The target is a bacterial RNA pyrophosphohydrolase.

Target sequence: MMKFRPNVAAVILNQHGDKILMFHRVDGRRKGWQFPQGGVDPGETEEQAILRELNEEIGTNNVKILKQSSKRTRYQFPKAVLKRMQQKNRWRKYWGQEQRWFLIQLNQGTETLSLSNKGHKQEFDRFKWMRPKVGLRKVVRFKRKAYRKGLKRLGVI

Starting nanobody, numbered sequentially along the chain: EVQLVESGGGLVQPGGSLRLSCTTSTSIFSLNVLGWYRQAPGKQRELVASILDDGLLIYADSMKGRFTISRDNARNTVFLEMNNLTTEDTAVYYCNAIRLLRGGRFEDYWGQGTQVTVSS

This is the structural model for those sequences.
């Protein structure tokens, strides 16, 4: 049976509502831009998970949640990614991810973000405000359809 | 313009309870997010609880199940019930409302705040 890892993703809007904050993975290439995201731990609600992931990955959970998507999105991992993940015990059973999307506004400016946080592996090395179309073009291809669908469901595009 | 008026703050002993109210000048159905924030002296304003128009409830982890957000749509009122208060809960509590507009724009409204002081 194909299983999808429960996951949450954050789309962070600027004050004007016209740009989203994109984050570049530490081991990423030119298309290594993404949203903050992570798995839902046992006993956690999806909203608890996204707040925890924001605190771990970008150093703050001082945010407004503006909207959640009414439906989740799924994507499968490509074979190459799947092989790397199957070599890691915690990911061995998952064929892809199933994501709930959250529209977020930071309560403070990006100068308060921290990408290197104690006790947590650094996920991102930089961030940039981008128009949604620009951001989508910088995402790895196998995530792009799911990201586009998530943005549409949040009313960003 | 949406006006938000808080009430119910005051001085309370540790272990006590308070119920904050926030009345909106418009129908709650026209607002997409309603919430309570607090700001202690020298600290950043932080979320306490919020409720989205689809009914999603969001609570800050530090509440430990002590606070409950709710709303009365007929009275255009949002509540924060606070139980088992400690001195760390001393802050100005602010009502917040957000109206989502087309194209990703939004309007952000704040009340003037109500003081909650927990002191023995």
């Amino acid at each position: 049976m194909m299983k999808f890892r429960p996951n949450v993703a954050a789309v962070i809007l600027n004050q004007h509502g016209d740009k989203i904050l994109m984050f570049h993975r530490v081991d990423g290439r030119r298309k290594g831009w993404q949203f903050p995201q992570g798995g839902v731990d046992p006993g956690e609600t999806e909203e608890q998970a996204i707040l925890r992931e924001l605190n771990e990955e970008i150093g703050t959970n001082n945010v407004k949640i503006l909207k959640q998507s009414s439906k989740r999105t799924r994507y499968q991992f490509p074979k190459a990614v799947l092989k790397r993940m199957q070599q890691k015990n915690r990911w061995r059973k998952y064929w892809g991810q199933e994501q709930r999307w959250f529209l977020i506004q930071l309560n403070q400016g990006t100068e308060t973000l921290s990408l290197s946080n104690k006790g947590h592996k650094q996920e991102f090395d930089r961030f940039k405000w981008m128009r949604p179309k620009v951001g989508l073009r910088k995402v790895v291809r196998f995530k792009r359809k799911a990201y586009r669908k998530g943005l549409k469901r949040l009313g960003v595009i | 313009e949406v006006q938000l008026v808080e009430s119910g703050g005051g001085l309370v002993q540790p272990g006590g309870s308070l119920r904050l109210s926030c009345t909106t000048s418009t129908s709650i159905f026209s607002l997409n997010v309603l919430g309570w924030y607090r700001q202690a002296p020298g600290k950043q304003r932080e979320l306490v609880a919020s409720i989205l128009d689809d009914g999603l409830l969001i609570y800050a982890d530090s509440m430990k199940g002590r606070f409950t957000i709710s709303r009365d749509n007929a009275r255009n009122t949002v509540f924060l019930e606070m139980n088992n208060l400690t001195t760390e809960d001393t802050a100005v509590y602010y009502c917040n409302a957000i109206r989502l507009l087309r194209g990703g724009r939004f309007e952000d409204y704040w009340g003037q705040g109500t003081q909650v002081t927990v002191s023995s």

All structures and outcomes here are computed predictions, plausible but untested by measurement.

## Mutant 1: positions 56, 105 and 108

The first mutant substitutes L to S at position 56, R to K at 105 and D to A at 108. Originally, L56 rests against target Q68, R105 grazes target H16 and G17, and D108 forms a salt bridge with target K64.

The modelled interface deteriorates sharply, so the starting design remains the incumbent. No reliable pose emerges, and the damage cannot be assigned to any one substitution.

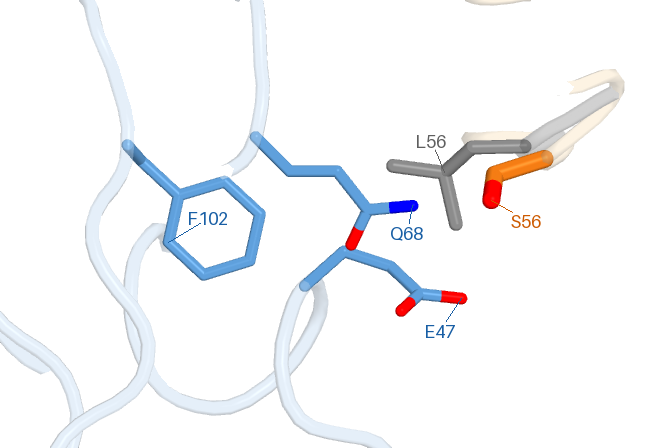
L to S at position 56, overlaid on the earlier pose, with the old side chain gray, the new one orange and target E47, Q68 and F102 blue. Here and below, any dashes link polar atoms that lie close in one sampled model; a bond that most other predictions lack is treated as absent in the text.

## Mutant 2: positions 52, 104 and 105

The substitutions are L to W at position 52, G to S at 104 and R to N at 105. L52 lies against target K67, G104 skims target L13, G17 and G155, and R105 grazes target H16 and G17.

The prediction is essentially level, and the incumbent stays. The binder sits differently, however: W52 meets target V81 and R84, S104 meets target F77, and N105 touches target R25 and hydrogen-bonds to target K143. The tie therefore says little about the original site.

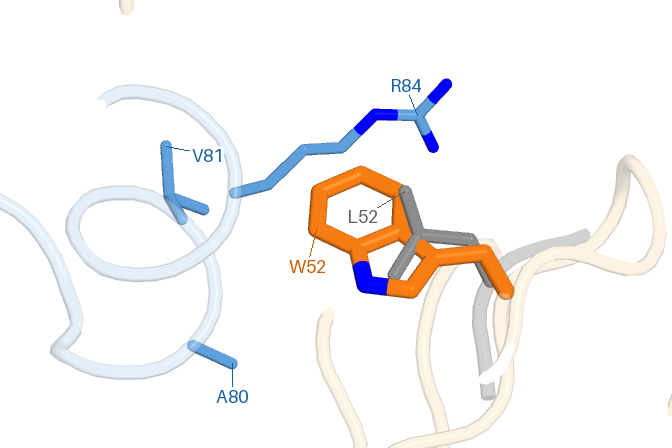
L to W at position 52, with the old binder overlaid on the new pose beside target A80, V81 and R84.

## Mutant 3: positions 54, 100 and 105

This mutant combines D to Q at position 54, L to M at 100 and R to L at 105. D54 hydrogen-bonds to target Q68, L100 contacts target L66 and K67, and R105 lightly touches target H16 and G17.

A large predicted loss follows. The binder has no dependable placement, so contacts cannot show which substitution matters.

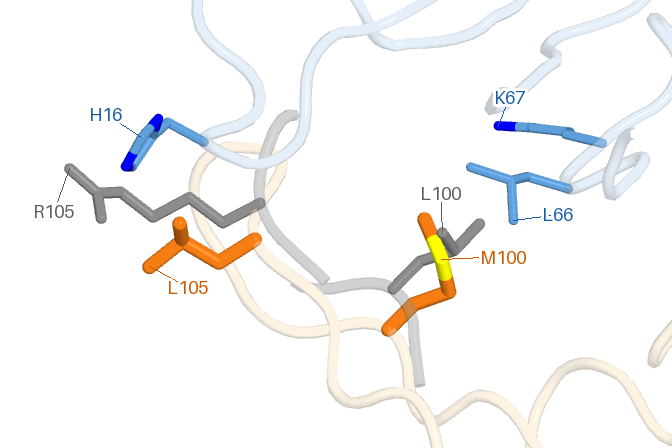
L to M at position 100 and R to L at 105, near target H16, L66 and K67.

## Mutant 4: position 56

L to V at position 56 shortens the CDR2 side chain that rests against target Q68.

The modelled interface deteriorates greatly, leaving no convincing pose. Valine is still hydrophobic but branches closer to the backbone, which suggests that leucine's reach or shape matters here.

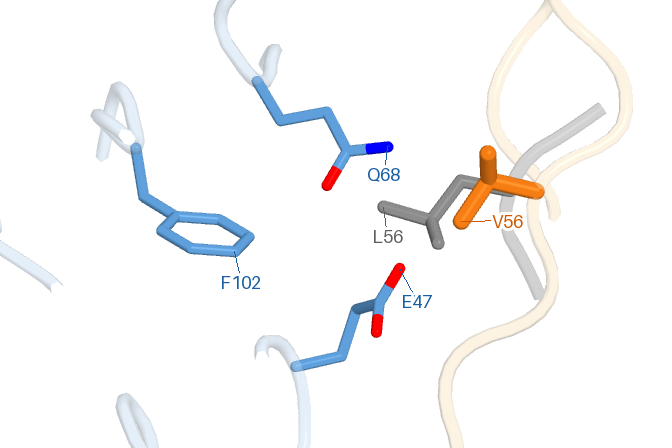
L to V at position 56, near target E47, Q68 and F102.

## Mutant 5: position 33

In CDR1, V to M at position 33 replaces a residue in contact with target L66.

The predicted loss is large, and the pose is uncertain. A flexible methionine may fit this spot poorly, though there are no trustworthy contacts to confirm it.

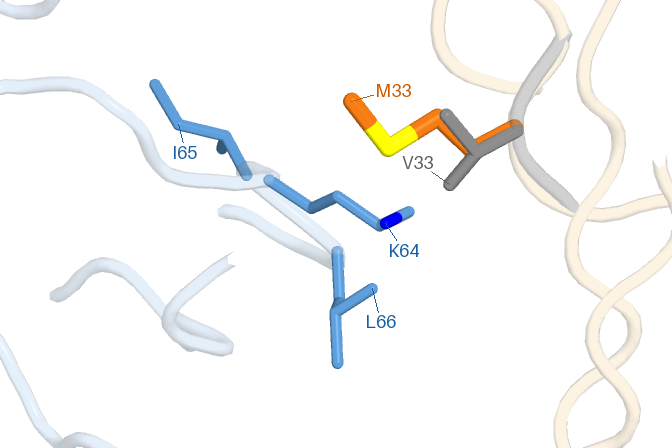
V to M at position 33, overlaid on the earlier pose beside target K64, I65 and L66.

## Mutant 6: position 54

D to S at position 54 removes the CDR2 carboxylate that hydrogen-bonds to target Q68.

The modelled interface holds roughly steady, and the incumbent is kept. S54 only brushes target Q68, while binder L56 gains contact with target E47. The hydrogen bond seems either dispensable or offset by that packing.

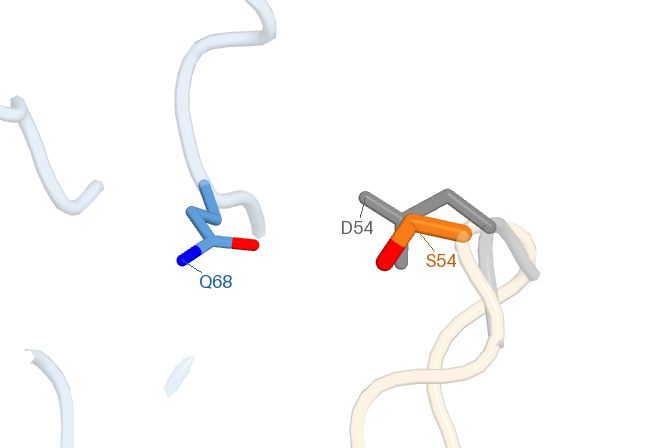
D to S at position 54, beside target Q68.

## Mutant 7: position 56

L to F at position 56 puts an aromatic ring where leucine meets target Q68.

The result is a heavy predicted loss, without a credible pose. Since a smaller and a larger hydrophobic residue both fare badly, the position probably depends on leucine's particular shape.

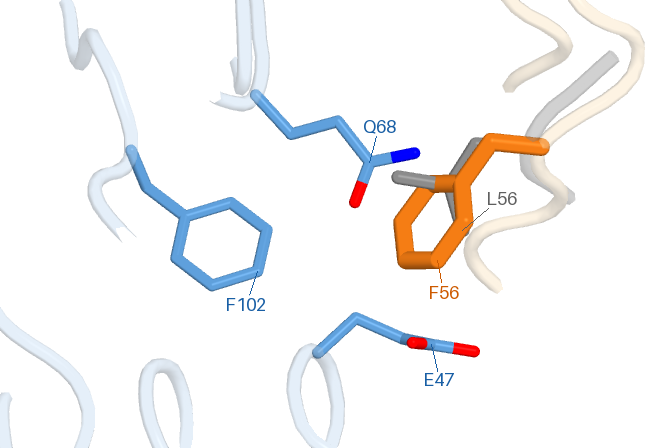
L to F at position 56, overlaid on the earlier pose near target E47, Q68 and F102.

## Mutant 8: position 104

G to M at position 104 adds a side chain where CDR3 only skims target L13, G17 and G155.

The modelled interface improves, and this mutant becomes the incumbent. M104 nestles against target L13, G17, L103, G155 and V156, although binder L100 loses contact with target K67. Methionine likely covers a nonpolar patch that glycine leaves exposed.

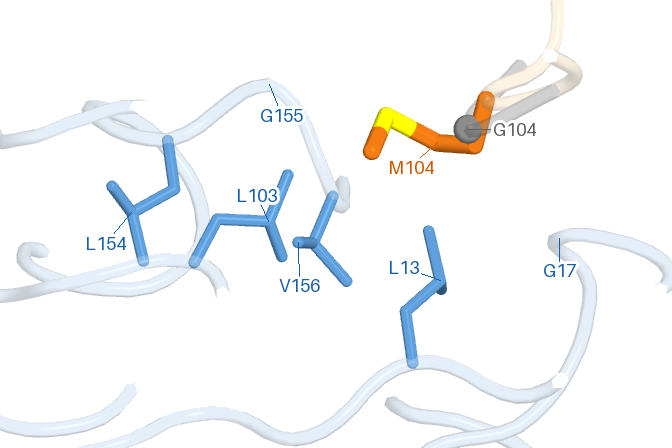
G to M at position 104, among target L13, G17, L103, L154, G155 and V156.

## Mutant 9: positions 52, 56 and 57

CDR2 receives L to S at positions 52, 56 and 57. L52 contacts target K67, L56 contacts target Q68, and L57 just reaches target E47.

The modelled interface deteriorates severely, and the binder cannot be placed reliably. Losing so much nonpolar surface is a plausible cause, though the already sensitive position 56 could account for it alone.

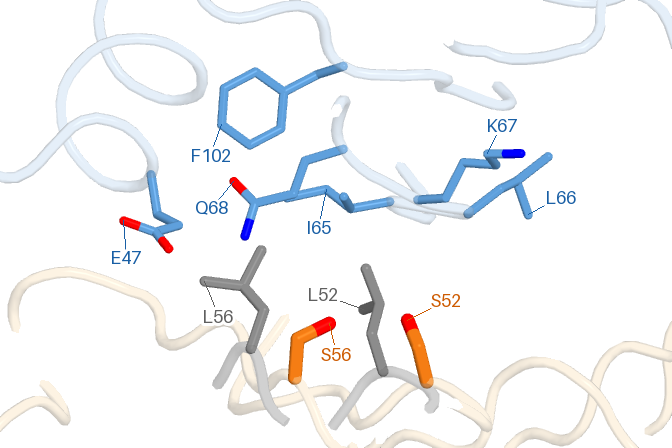
L to S at positions 52 and 56, near target E47, I65, L66, K67, Q68 and F102.

## Mutant 10: position 104

M to H at position 104 exchanges the side chain lying against target L13, G17, L103, G155 and V156.

This brings a large predicted loss and no settled pose. Histidine's rigid, polar ring presumably suits the greasy patch less well than a pliable methionine.

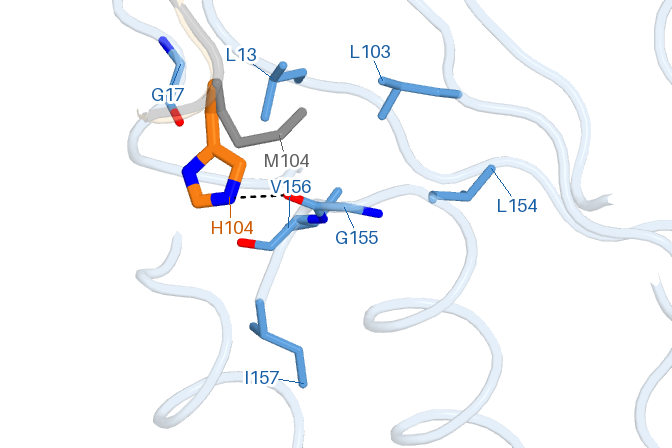
M to H at position 104, with target L13, G17, L103, L154, G155, V156 and I157.

## Mutant 11: position 106

F to I at position 106 replaces a CDR3 ring that contacts target L13, Q15 and Q105.

The predicted gain is large, making this the new incumbent. I106 sits against target Q15, L66 and Q105, and its backbone hydrogen-bonds to the backbone of Q15. Binder D54 gains packing with target Q68, while M104 gives up target L103 and V156. The compact, beta-branched isoleucine may help the loop settle where the backbones can pair.

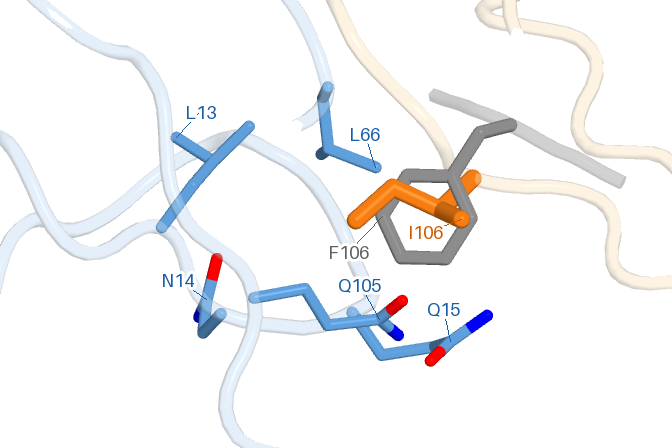
F to I at position 106, beside target L13, N14, Q15, L66 and Q105.

## Mutant 12: position 29

F to L at position 29 alters a CDR1 residue with no persistent target contact.

Neither a gain nor a loss is predicted, and the incumbent stands. L29 also makes no lasting contact, which probably explains the indifference.

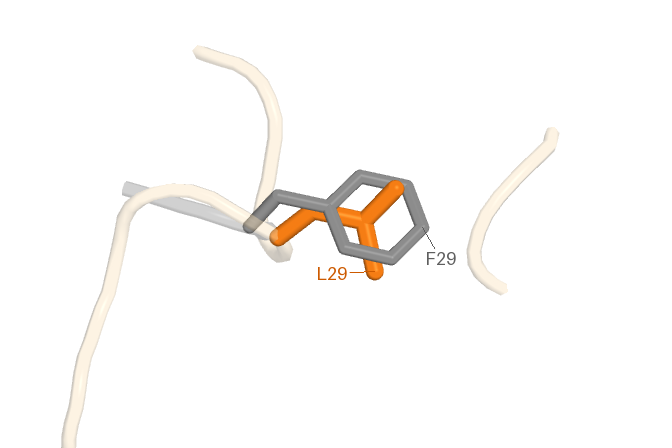
F to L at position 29, with no target residue near enough to draw.

## Mutant 13: positions 33, 100 and 101

Here V to Y at position 33 accompanies L to I at 100 and L to G at 101. V33 and L100 both lean on target L66, while L101 has no consistent partner.

The modelled interface improves, and all three substitutions pass into the incumbent. Y33 spans target K64 and L66, I100 only grazes target L66 and L103, and G101 stays unengaged. Binder Y37, in the framework, gains hydrogen bonds to target K64 and N107, and M104 regains target V156. Binder D108 loses its salt bridge to target K64, and D54 its packing with target Q68.

Tyrosines gathering around the target lysine may outweigh those losses, but no substitution is isolated.

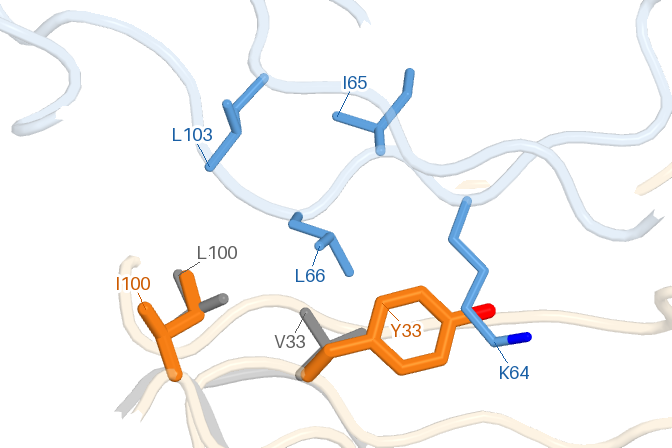
V to Y at position 33 and L to I at 100, near target K64, I65, L66 and L103.

## Mutant 14: position 52

L to Q at position 52 introduces an amide where leucine lies along target I65, L66 and K67.

A steep predicted loss results. Q52 touches target I65 and hydrogen-bonds to its backbone, while binder N32 and D53 bond to the backbones of target L66 and I65, respectively. However, Y33 leaves target L66, and I58 leaves target E47 and I65. The new polar contacts apparently fail to repay the lost packing.

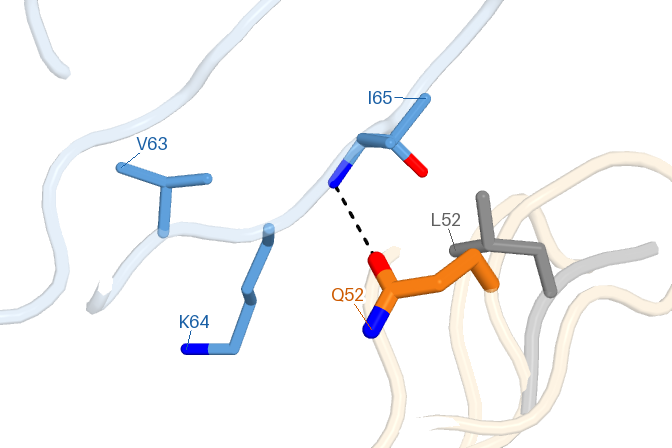
L to Q at position 52, with the old binder overlaid on the new pose by target V63, K64 and I65.

## Mutant 15: positions 33, 104 and 106

This mutant carries Y to V at position 33, M to Q at 104 and I to V at 106. Y33 contacts target K64 and L66; M104 covers target L13, G17, G155 and V156; and I106 meets target L13, Q15, L66 and Q105.

The modelled interface deteriorates markedly. V33 keeps only target L66, and Q104 touches target G17 and bonds to the backbone of target G155. V106 retains the backbone bond to target Q15 but packs only against target Q105. Binder D108 recovers its salt bridge, while Y37 loses its hydrogen bonds and L52 loses target I65. Thinner packing across several positions is the likely cause.

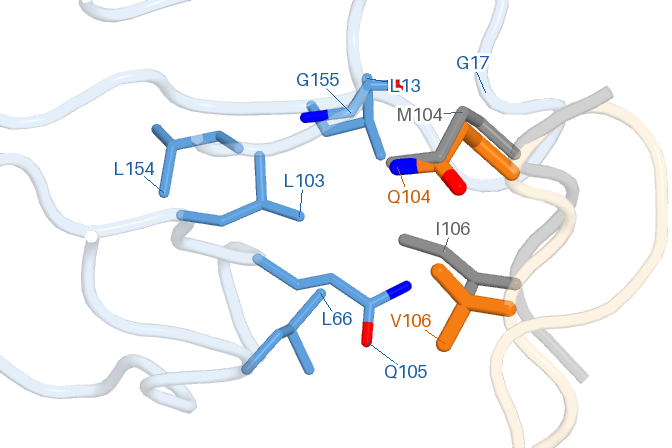
M to Q at position 104 and I to V at 106, with target L13, G17, L66, L103, Q105, L154 and G155.

## Mutant 16: position 58

I to R at position 58 places a positive charge where CDR2 touches target E47 and I65.

The prediction hardly moves, so the incumbent keeps isoleucine. R58 lies against target E47 and L51 and hydrogen-bonds to the backbones of target N61 and V63, with no salt bridge to E47. This looks like an even trade for the contact with target I65.

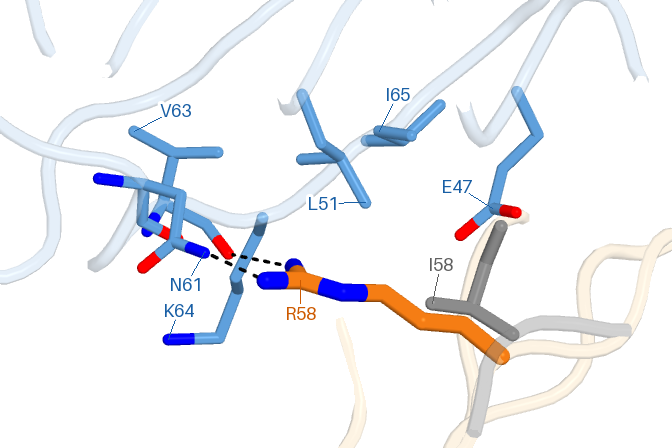
I to R at position 58, near target E47, L51, N61, V63, K64 and I65.

## Mutant 17: positions 33, 57 and 96

The substitutions are Y to H at position 33, L to I at 57 and N to P at 96. Y33 rests on target K64 and L66, while L57 and N96 lightly touch target E47 and K64, respectively.

The predicted loss is severe. H33 and P96 make no stable target contact, I57 still grazes target E47, and binder Y37 loses its hold on target K64 and N107. Histidine may be a poor stand-in for tyrosine, or proline may distort the base of CDR3; the effects cannot be separated.

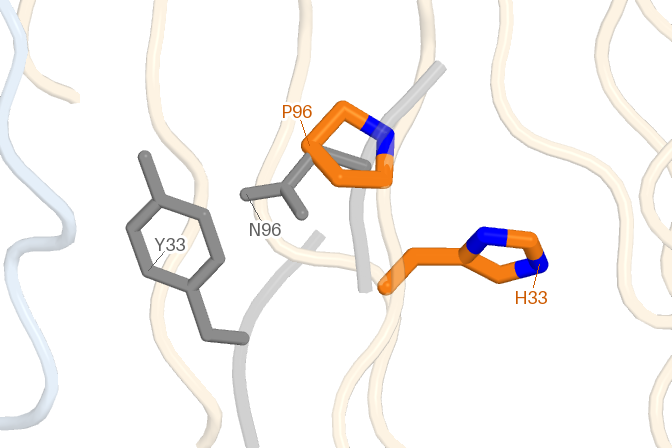
Y to H at position 33 and N to P at 96, with the old binder overlaid on the new pose and no target residue close enough to draw.

## Mutant 18: position 106

I to G at position 106 strips the side chain from a residue that contacts target L13, Q15, L66 and Q105 and pairs with the Q15 backbone.

The modelled interface deteriorates, and the incumbent is retained. G106 keeps the backbone hydrogen bond but none of the packing, suggesting that the side chain contributes in its own right.

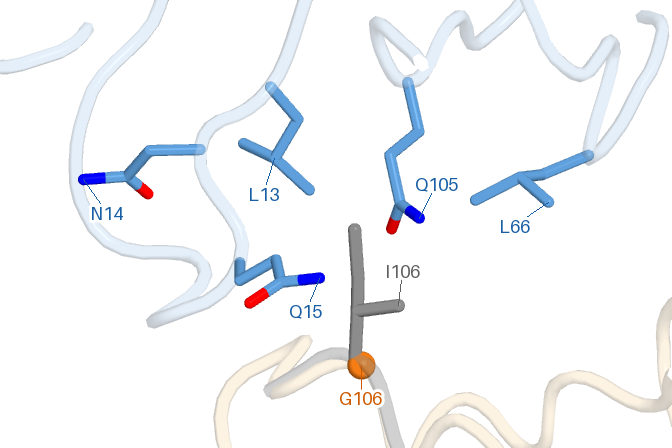
I to G at position 106, beside target L13, N14, Q15, L66 and Q105.

## The final design

Mutant 13 is the best overall, with a large predicted gain over the start. It carries V to Y at position 33, L to I at 100, L to G at 101, G to M at 104 and F to I at 106, and its interface is modelled with confidence.

Final sequence: EVQLVESGGGLVQPGGSLRLSCTTSTSIFSLNYLGWYRQAPGKQRELVASILDDGLLIYADSMKGRFTISRDNARNTVFLEMNNLTTEDTAVYYCNAIRIGRGMRIEDYWGQGTQVTVSS

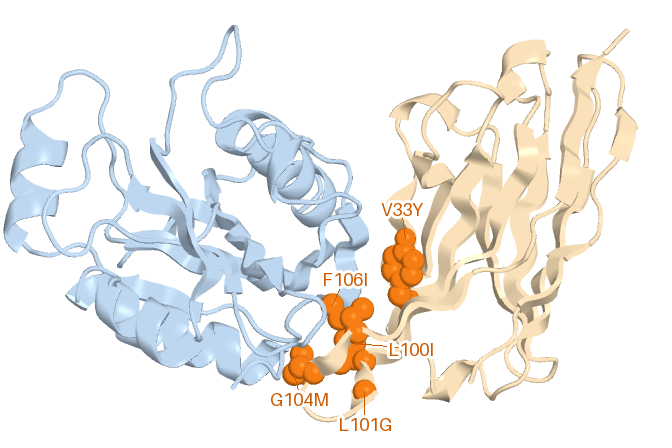
The final complex, with the target pale blue, the binder pale orange and side chains that differ from the start as orange spheres.

## What this target wants

The predictions favor close packing along the target strand from K64 to Q68, with CDR3 extending onto the patch around target L13. The clearest gains come from methionine at binder position 104, covering nonpolar surface, and isoleucine at 106, combining packing with a backbone bond to target Q15.

Around target K64 and L66, the favored arrangement uses binder Y33, Y37 and I98, although Y33's benefit is seen only alongside other substitutions. In CDR2, the predictions favor leucine at 52, against the strand, and at 56, against target E47. There is more freedom at binder positions 54, 58 and 29, which tolerate serine, arginine and leucine, respectively.

The single substitutions to avoid, on these predictions, are methionine at 33, glutamine at 52, valine or phenylalanine at 56, histidine at 104 and glycine at 106. Trading well-fitted packing for hydrogen bonds brings no predicted gain here, and the best design does without the salt bridge to target K64.